# Reading a nanobody's interface with acylphosphatase

The starting design is a nanobody that rests all three of its binding loops, the CDRs, against a helix and neighboring strands of an acylphosphatase from Bacillaceae. Every structure and effect described here comes from comparing computed predictions, not from measurement.

Target sequence: MVRLHITVSGNVQGVGYRYFAQMKASQFGITGWVRNLSEGGVEIVAVGDRENLEQFMDSLREGNPFSKVTDISFVELEDTEPFHSFKIKY

Starting nanobody: QVQLQESGGGLVQPGSSLRLSCAASGFSFEGYYMHWVRQAPGKGPEWVSIIKSLTGTANYATSVKGRFSISRDNPSKTLYLQMNSLRPEDSAVYYCARGAPGFSSSESWGGLDYRGQGTQVTVSS

In silico complex, binder last:
């Protein structure tokens, strides 16, 4: 189990990206949350197996059809306890 | 600004080894797949290898598989290529390259958005 704090930059707000992230998290068994940042971009906390997180990250890099991802970064966090689900935060 | 700086090239004899390094700055290195590509004089560019960001899983062109090894050190933001059993046909300028977002799983040339100035590797008898 690994816990990541992820930041995604680009044209990723108002284009369905948070729902896209939620659907991909469900697909790869990832728990956590996603929210829009006030400065633009999205913030994600994701917990899952390292291989599943790599696949999740691949999906985040590609984005959905209306999005354009220009940068992605992450930091591994110490607490790896999973969330109940993967939720959109407001 | 994204910057990639290759080093470690040189003139060596066939059968020798070299280790190339690529120092990265100006971006979150750990979040990107990284590649090596090479270009010999008078030829088009040739993809050599890719390494994934989180797992470090690697893949290679068939021409170098078994002889070359790609690795990365995310804390130091450095990419490496260990080249063993070098042959004259490996002579080229070697570039490290960043995998663009939107192409993260691709091994295609269309998925590379930045590269360095390159380091010359010359293998001659």
């Amino acid at each position: 189990m690994v816990r990541l704090h992820i930041t995604v930059s680009g044209n990723v707000q108002g284009v369905g990206y948070r729902y896209f992230a939620q659907m991909k998290a469900s697909q790869f068994g990832i728990t956590g949350w996603v929210r829009n940042l006030s400065e633009g971009g999205v913030e994600i906390v994701a917990v899952g197996d390292r291989e599943n997180l790599e696949q999740f990250m691949d999906s985040l890099r590609e984005g959905n059809p209306f999005s354009k991802v220009t940068d992605i970064s992450f930091v591994e966090l110490e607490d790896t306890e999973p969330f109940h689900s993967f939720k959109i935060k407001y | 600004q994204v910057q990639l700086q290759e080093s470690g090239g040189g003139l060596v004899q066939p059968g020798s080894s070299l280790r190339l390094s690529c120092a990265a700055s100006g971006f979150s290195f750990e979040g990107y797949y990284m590649h090596w590509v090479r270009q010999a004089p008078g030829k088009g560019p040739e993809w050599v290898s890719i390494i994934k960001s989180l797992t470090g899983t690697a893949n290679y062109a068939t021409s170098v598989k078994g002889r070359f090894s790609i690795s990365r050190d995310n804390p130091s933001k450095t990419l490496y290529l260990q080249m063993n059993s070098l042959r004259p046909e490996d002579s080229a300028v070697y570039y490290c390259a960043r995998g663009a977002p939107g192409f993260s799983s691709s091994e295609s040339w269309g998925g590379l958005d930045y590269r360095g100035q390159g380091t010359q590797v010359t293998v001659s008898s």

Numbering is sequential along each chain rather than following an antibody scheme. CDR1 reaches from the target's strand at D71–F74 to its helix at D58 and R61. CDR2 gathers around target E54, while CDR3 meets target D58, R61, V69 and T70. Each mutant is made from the best design so far, called the template, and compared with it. Mutations are always in the binder.

## CDR2 and the loops around target R61

How is binding affected by G56E? Positively, in the prediction, and this mutant becomes the template. In CDR2, glycine and glutamate alike only graze target E54, so the contacts do not explain the gain.

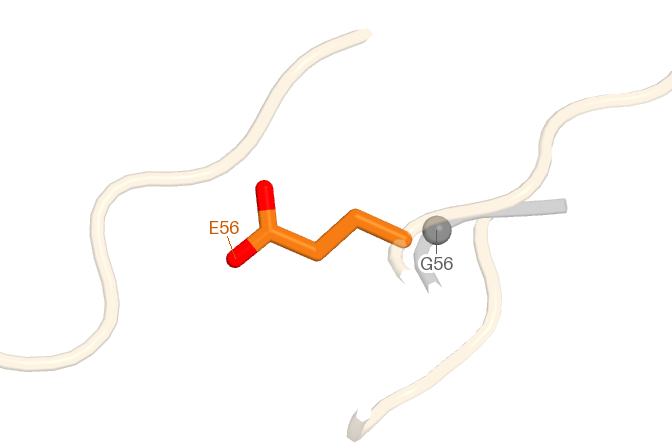
G56E, with the old residue gray and the new one orange; target residues, otherwise blue, are too distant to be drawn. In every panel, a dashed line is a polar contact in that particular model; the text counts only contacts that most of the models share.

Imagine the template with L54D+G102A: how would its affinity compare? It is predicted to be far lower. Binder L54 nestles among target L4, R50, L53, E54 and F74, and G102 in CDR3 shares a backbone hydrogen bond with target R61. The mutant cannot be placed reliably. Putting a charge in that partly oily pocket is a plausible cost, though the alanine may contribute.

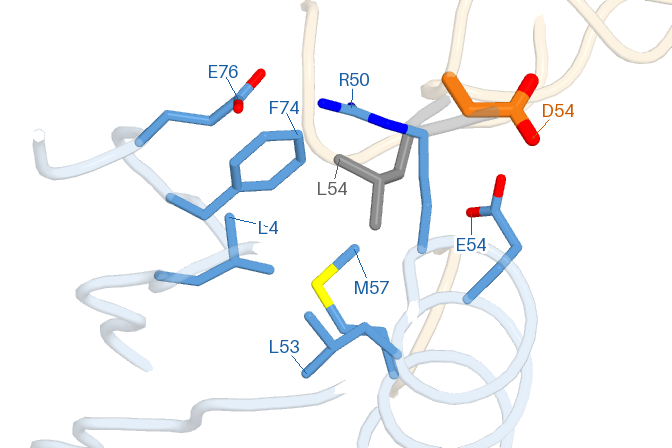
L54D laid onto the earlier pose, among target L4, R50, L53, E54, M57 and F74.

## CDR1 and CDR3 along the target strand

Does the G31D+Y32V mutant retain less affinity than the template? Yes, much less is predicted. In the template, the backbone of G31 hydrogen-bonds to target R61, and Y32 both bonds to and leans on target D71. The mutant has no dependable pose, so crowding at the glycine and loss of the tyrosine's grip remain only possible causes.

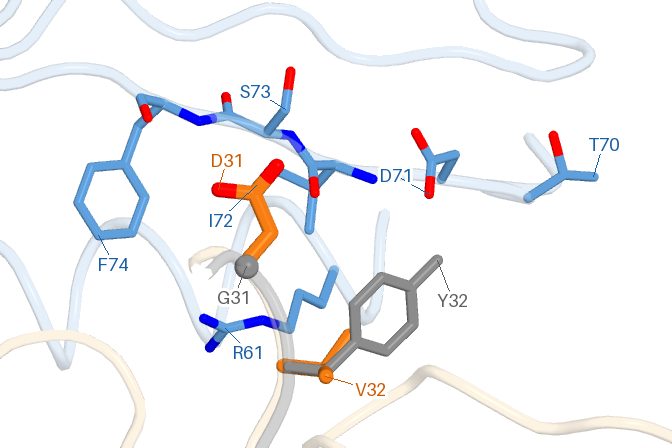
G31D+Y32V laid onto the earlier pose, beside target R61 and T70 through F74.

Suppose E30N+P101L were present: would this be a poorer binder? No, it is modelled as a far better one, and both mutations join the template. N30 keeps the glutamate's contact with target F74 and adds a hydrogen bond to its backbone. Where P101 only brushes target R61, V69 and T70 in the template, L101 presses against them and reaches D71 and I72. Binder S53 also gains a backbone hydrogen bond to target E54. Leucine seems to fill space that proline cannot, but the credit belongs to the pair.

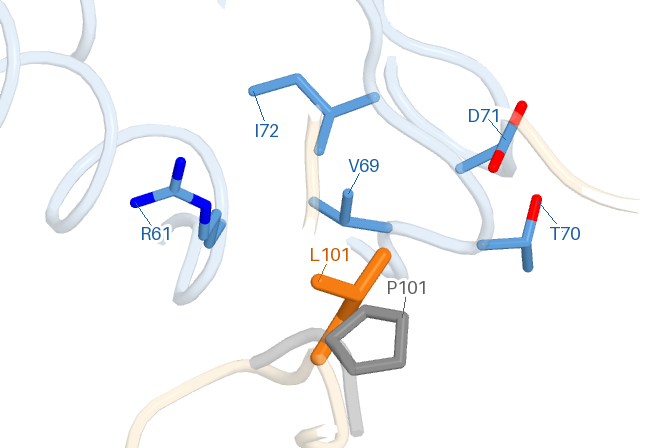
P101L with target R61, V69, T70, D71 and I72.

Can Y32I+L101N be regarded as beneficial? No, it is computed to be highly detrimental. I32 gives up the tyrosine's hydrogen bonds to target D71 and the T70 backbone, and merely skims R61. Polar N101 holds none of the leucine's contacts, and backbone bonds from binder S53 and G102 disappear too. Both loops appear to let go of the strand.

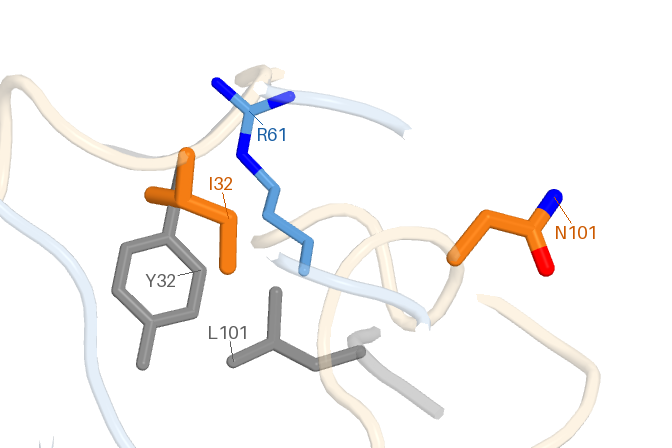
Y32I+L101N near target R61, with the old binder laid onto the new pose.

Would you judge that G31L makes a better or a worse binder? A much worse one, by prediction. Glycine's backbone bonds to target R61, whereas the leucine mutant finds no convincing placement. With this position changed alone, the likely reading is that it needs glycine's small size or backbone freedom.

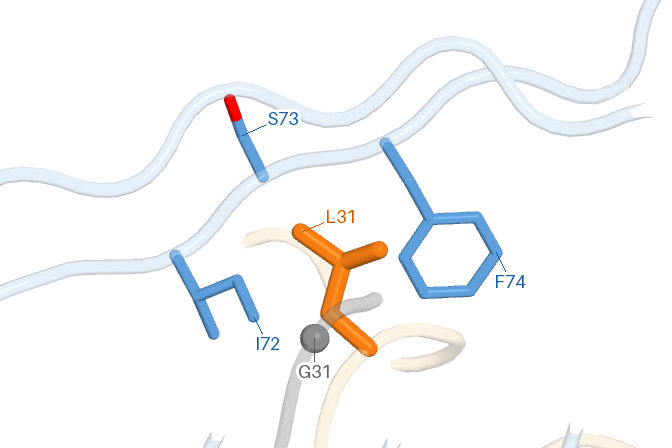
G31L beside target I72, S73 and F74.

## The charged face of the target helix

What does Y33F+L101I do to binding? It sharply weakens it in the model. Y33 in CDR1 lies across target E54, D58 and R61 and hydrogen-bonds to D58; phenylalanine, lacking the hydroxyl, keeps only R61. Isoleucine branches closer to the backbone than leucine and touches only target R61 and V69. Both changes look conservative, yet each sheds contacts.

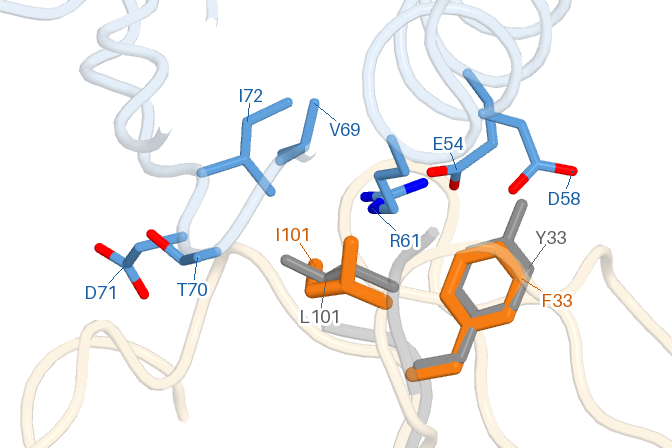
Y33F+L101I with target E54, D58, R61 and V69 through I72.

Picture a version differing only by Y32W+S53D: where would its affinity stand? Far below the template's, the prediction says. W32 keeps hold of target D71 but loses the T70 backbone bond. In CDR2, D53 trades serine's hydrogen bonds to target E54 and R61 for a salt bridge with R61 and contact with F74. Binder K52 gains a salt bridge to target E54, but Y33 and L54 lose helix contacts, suggesting that the new charge pairs cannot repay a disturbed fit.

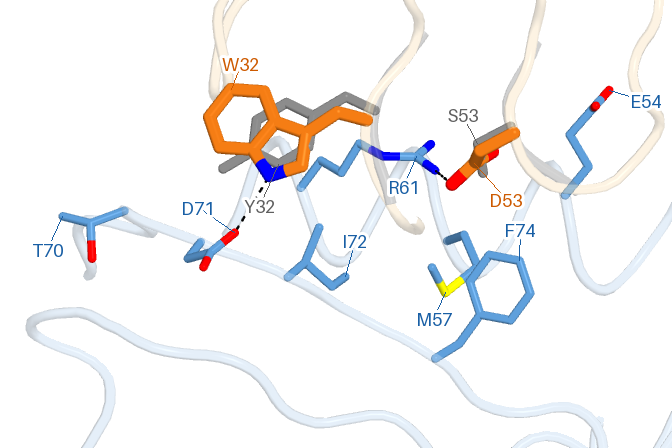
Y32W+S53D with target E54, R61, T70, D71 and F74.

Is less affinity retained with Y33R+W109R? Yes, the expected affinity drops. R33 replaces the tyrosine's packing and hydrogen bond with a salt bridge to target D58, but its positive charge sits near target R61, which may offset the attraction. Position 109 in CDR3 makes no lasting contact in either form.

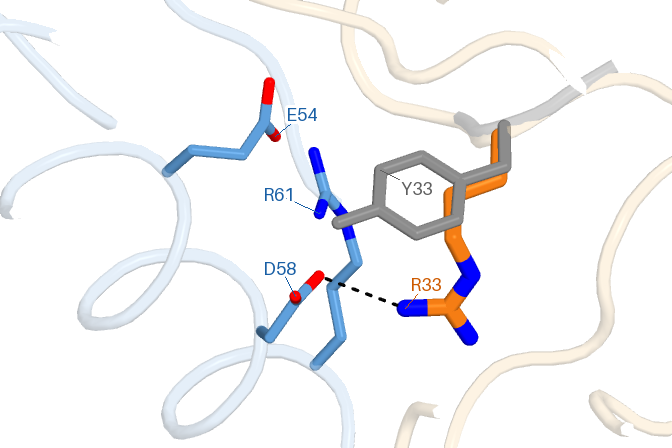
Y33R facing target E54, D58 and R61.

If G31I+T55N were introduced, would binding be poorer? Yes, far poorer in the model, with no trustworthy pose. The template's G31 bonds to target R61, while T55 in CDR2 rests against target R50, E51 and E54 and hydrogen-bonds to E54. Bulk at position 31 could be enough, as with G31L, but the asparagine's share is unknown.

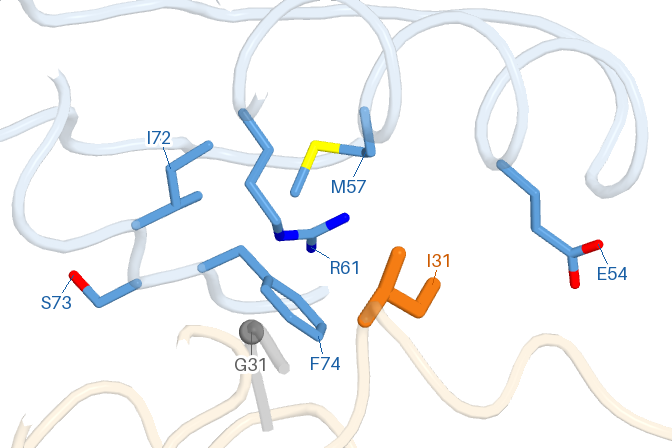
G31I amid target E54, M57, R61 and I72 through F74.

Does Y33D+S104Y help engage the target? No, it is predicted to do considerable harm. In place of tyrosine's broad contact, D33 forms a salt bridge with target R61 but lies near the acidic E54 and D58, which probably repel it. Binder K52 meets a similar conflict, pairing with target D58 close to R61. In CDR3, Y104 loses serine's faint touch on target E62.

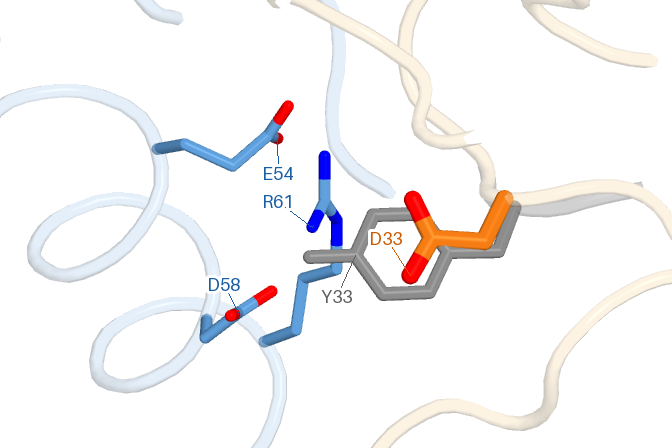
Y33D facing target E54, D58 and R61.

Could you say whether K52Y turns this into a better or a worse binder? The computed answer is a far worse one. Both side chains lie against target E54, but neighboring S53 in the binder loses its backbone bond to that glutamate. A flexible, positive lysine presumably suits this acidic spot better than a bulky ring.

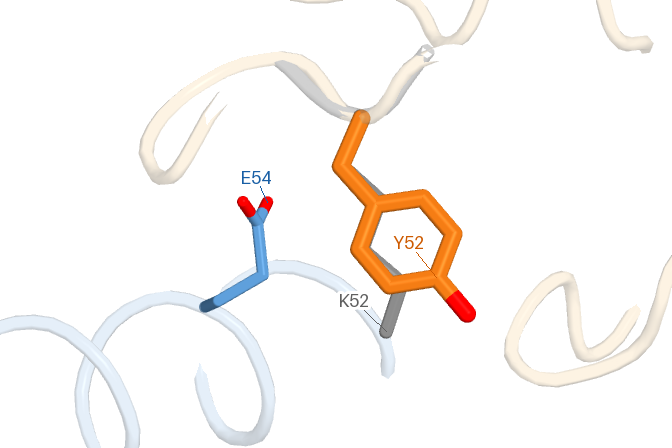
K52Y beside target E54.

## Around the CDR1 and CDR3 contacts

How does binding respond to F27R+Y32A? Very negatively, in the prediction. R27 makes a salt bridge with target D71, which phenylalanine hardly reaches, but A32 loses all of the tyrosine's contacts with target T70 and D71. Each mutant replacing Y32 has fared badly, which suggests that it matters, although it is never changed alone.

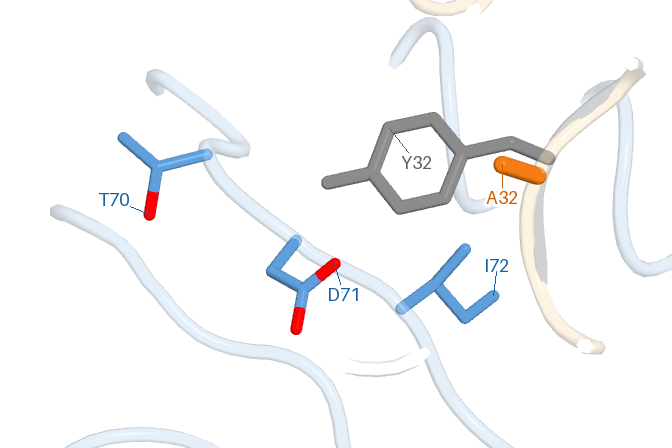
Y32A opposite target T70, D71 and I72.

Imagine changing only G99Q+F103A: how would affinity compare? It is predicted to be higher, and the template takes on both CDR3 mutations. Position 99 has no stable target contact before or after. A103 gives up phenylalanine's contact with target P65 and its backbone bond to E62, and binder G102 loses its bond to target R61. These losses leave the improvement unexplained.

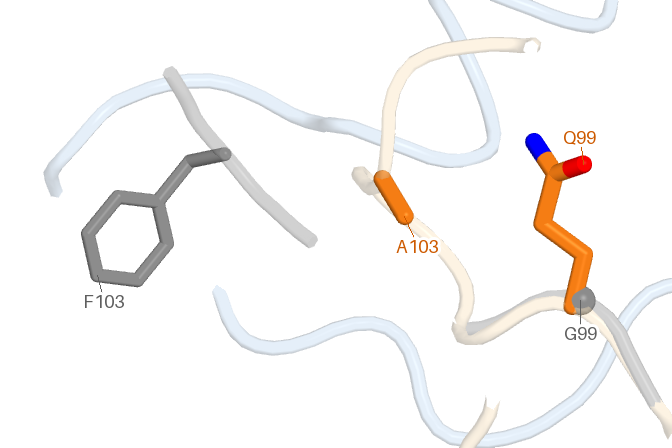
G99Q+F103A, with the old binder laid onto the new pose and no target residue near enough to draw.

## Hydrogen bonds to the helix and strand

Does S53Y+G102D leave less affinity than the template has? Yes, far less is expected. S53 now bonds only to target R61, whereas Y53 spreads over target E54, M57, R61 and F74 and bonds to E54, D58 and R61. However, binder Y32 and Y33 lose contacts, and D102 lacks glycine's light touch on target R61 and E62. The large ring may displace CDR1, or the aspartate may be responsible.

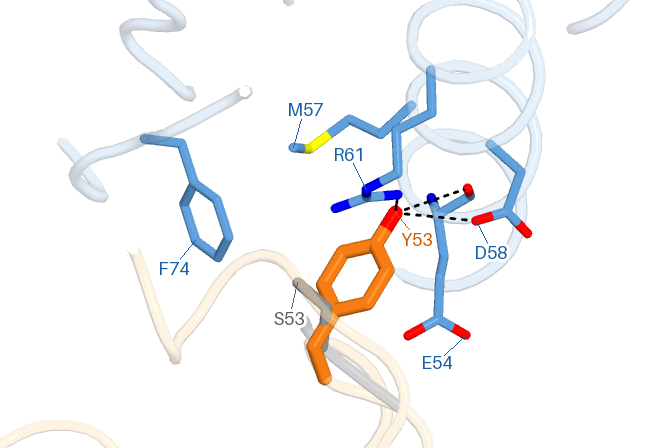
S53Y among target E54, M57, D58, R61 and F74.

Suppose the template carried Y33K: would it bind more poorly? Yes, according to the model. Like arginine, lysine pairs with target D58 while approaching the like-charged R61, and the tyrosine's packing is gone. This single mutation supports the inference that a neutral ring with a hydroxyl best suits this patch of mixed charges.

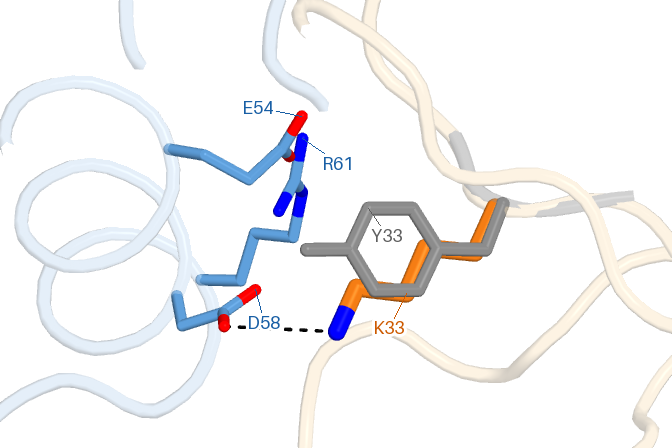
Y33K facing target E54, D58 and R61.

Should T55K count as beneficial? No, it is strongly detrimental to predicted binding. Lysine gains a salt bridge with target E51 and keeps the backbone bond to E54, but loses threonine's side-chain bond to E54 and its packing against R50 and E54. Binder L54 also leaves target M57. A short, close-fitting side chain seems worth more here than a charge pair.

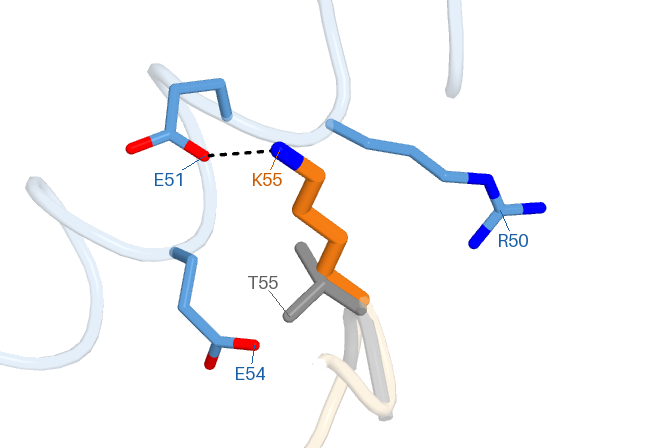
T55K with target R50, E51 and E54.

Would you expect S28D to give a better or a worse binder? The prediction is a much worse one. Both residues touch target S73 from CDR1, but serine hydrogen-bonds to target D71, whereas aspartate sets a negative charge beside it. Exchanging that bond for repulsion is the likely cause.

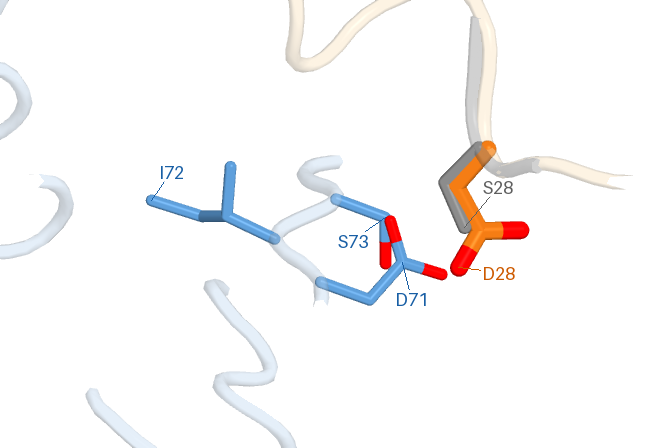
S28D beside target D71, I72 and S73.

## The whole interface

The best design carries E30N+G56E+G99Q+P101L+F103A. Its interface is confidently modelled, and it is predicted to bind far better than the starting nanobody.

Final sequence: QVQLQESGGGLVQPGSSLRLSCAASGFSFNGYYMHWVRQAPGKGPEWVSIIKSLTETANYATSVKGRFSISRDNPSKTLYLQMNSLRPEDSAVYYCARQALGASSSESWGGLDYRGQGTQVTVSS

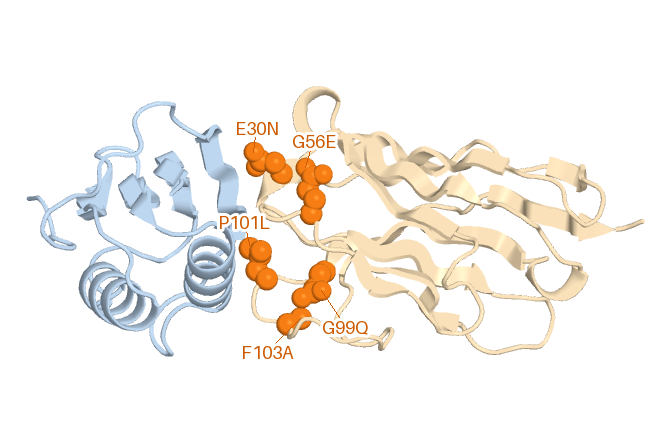
The final complex, with the target pale blue, the binder pale orange and side chains that differ from the start as orange spheres.

Along the target's strand, the predictions favor neutral hydrogen-bonding partners: binder S28 and Y32 for target D71, and N30 for the backbone of target F74. Beside them, they favor leucine at binder position 101, packed against target R61 and V69–D71. The support for Y32, N30 and L101 comes from paired mutations.

On the helix, they favor binder G31 with its backbone bond to target R61, Y33 across the mixed charges, K52 against target E54, and small hydroxyl side chains at positions 53 and 55. Binder L54 supplies a hydrophobic side chain for the pocket lined by target L4, L53, M57 and F74. G56E and G99Q+F103A are also favored, for reasons the contacts do not reveal.

The predictions argue against bulk at binder position 31, either charge at 33, a ring at 52 and an acid at 28, and probably against an acid at 54 as well. Above all, they discourage giving up a snug, neutral contact for a salt bridge, however inviting this charged surface looks.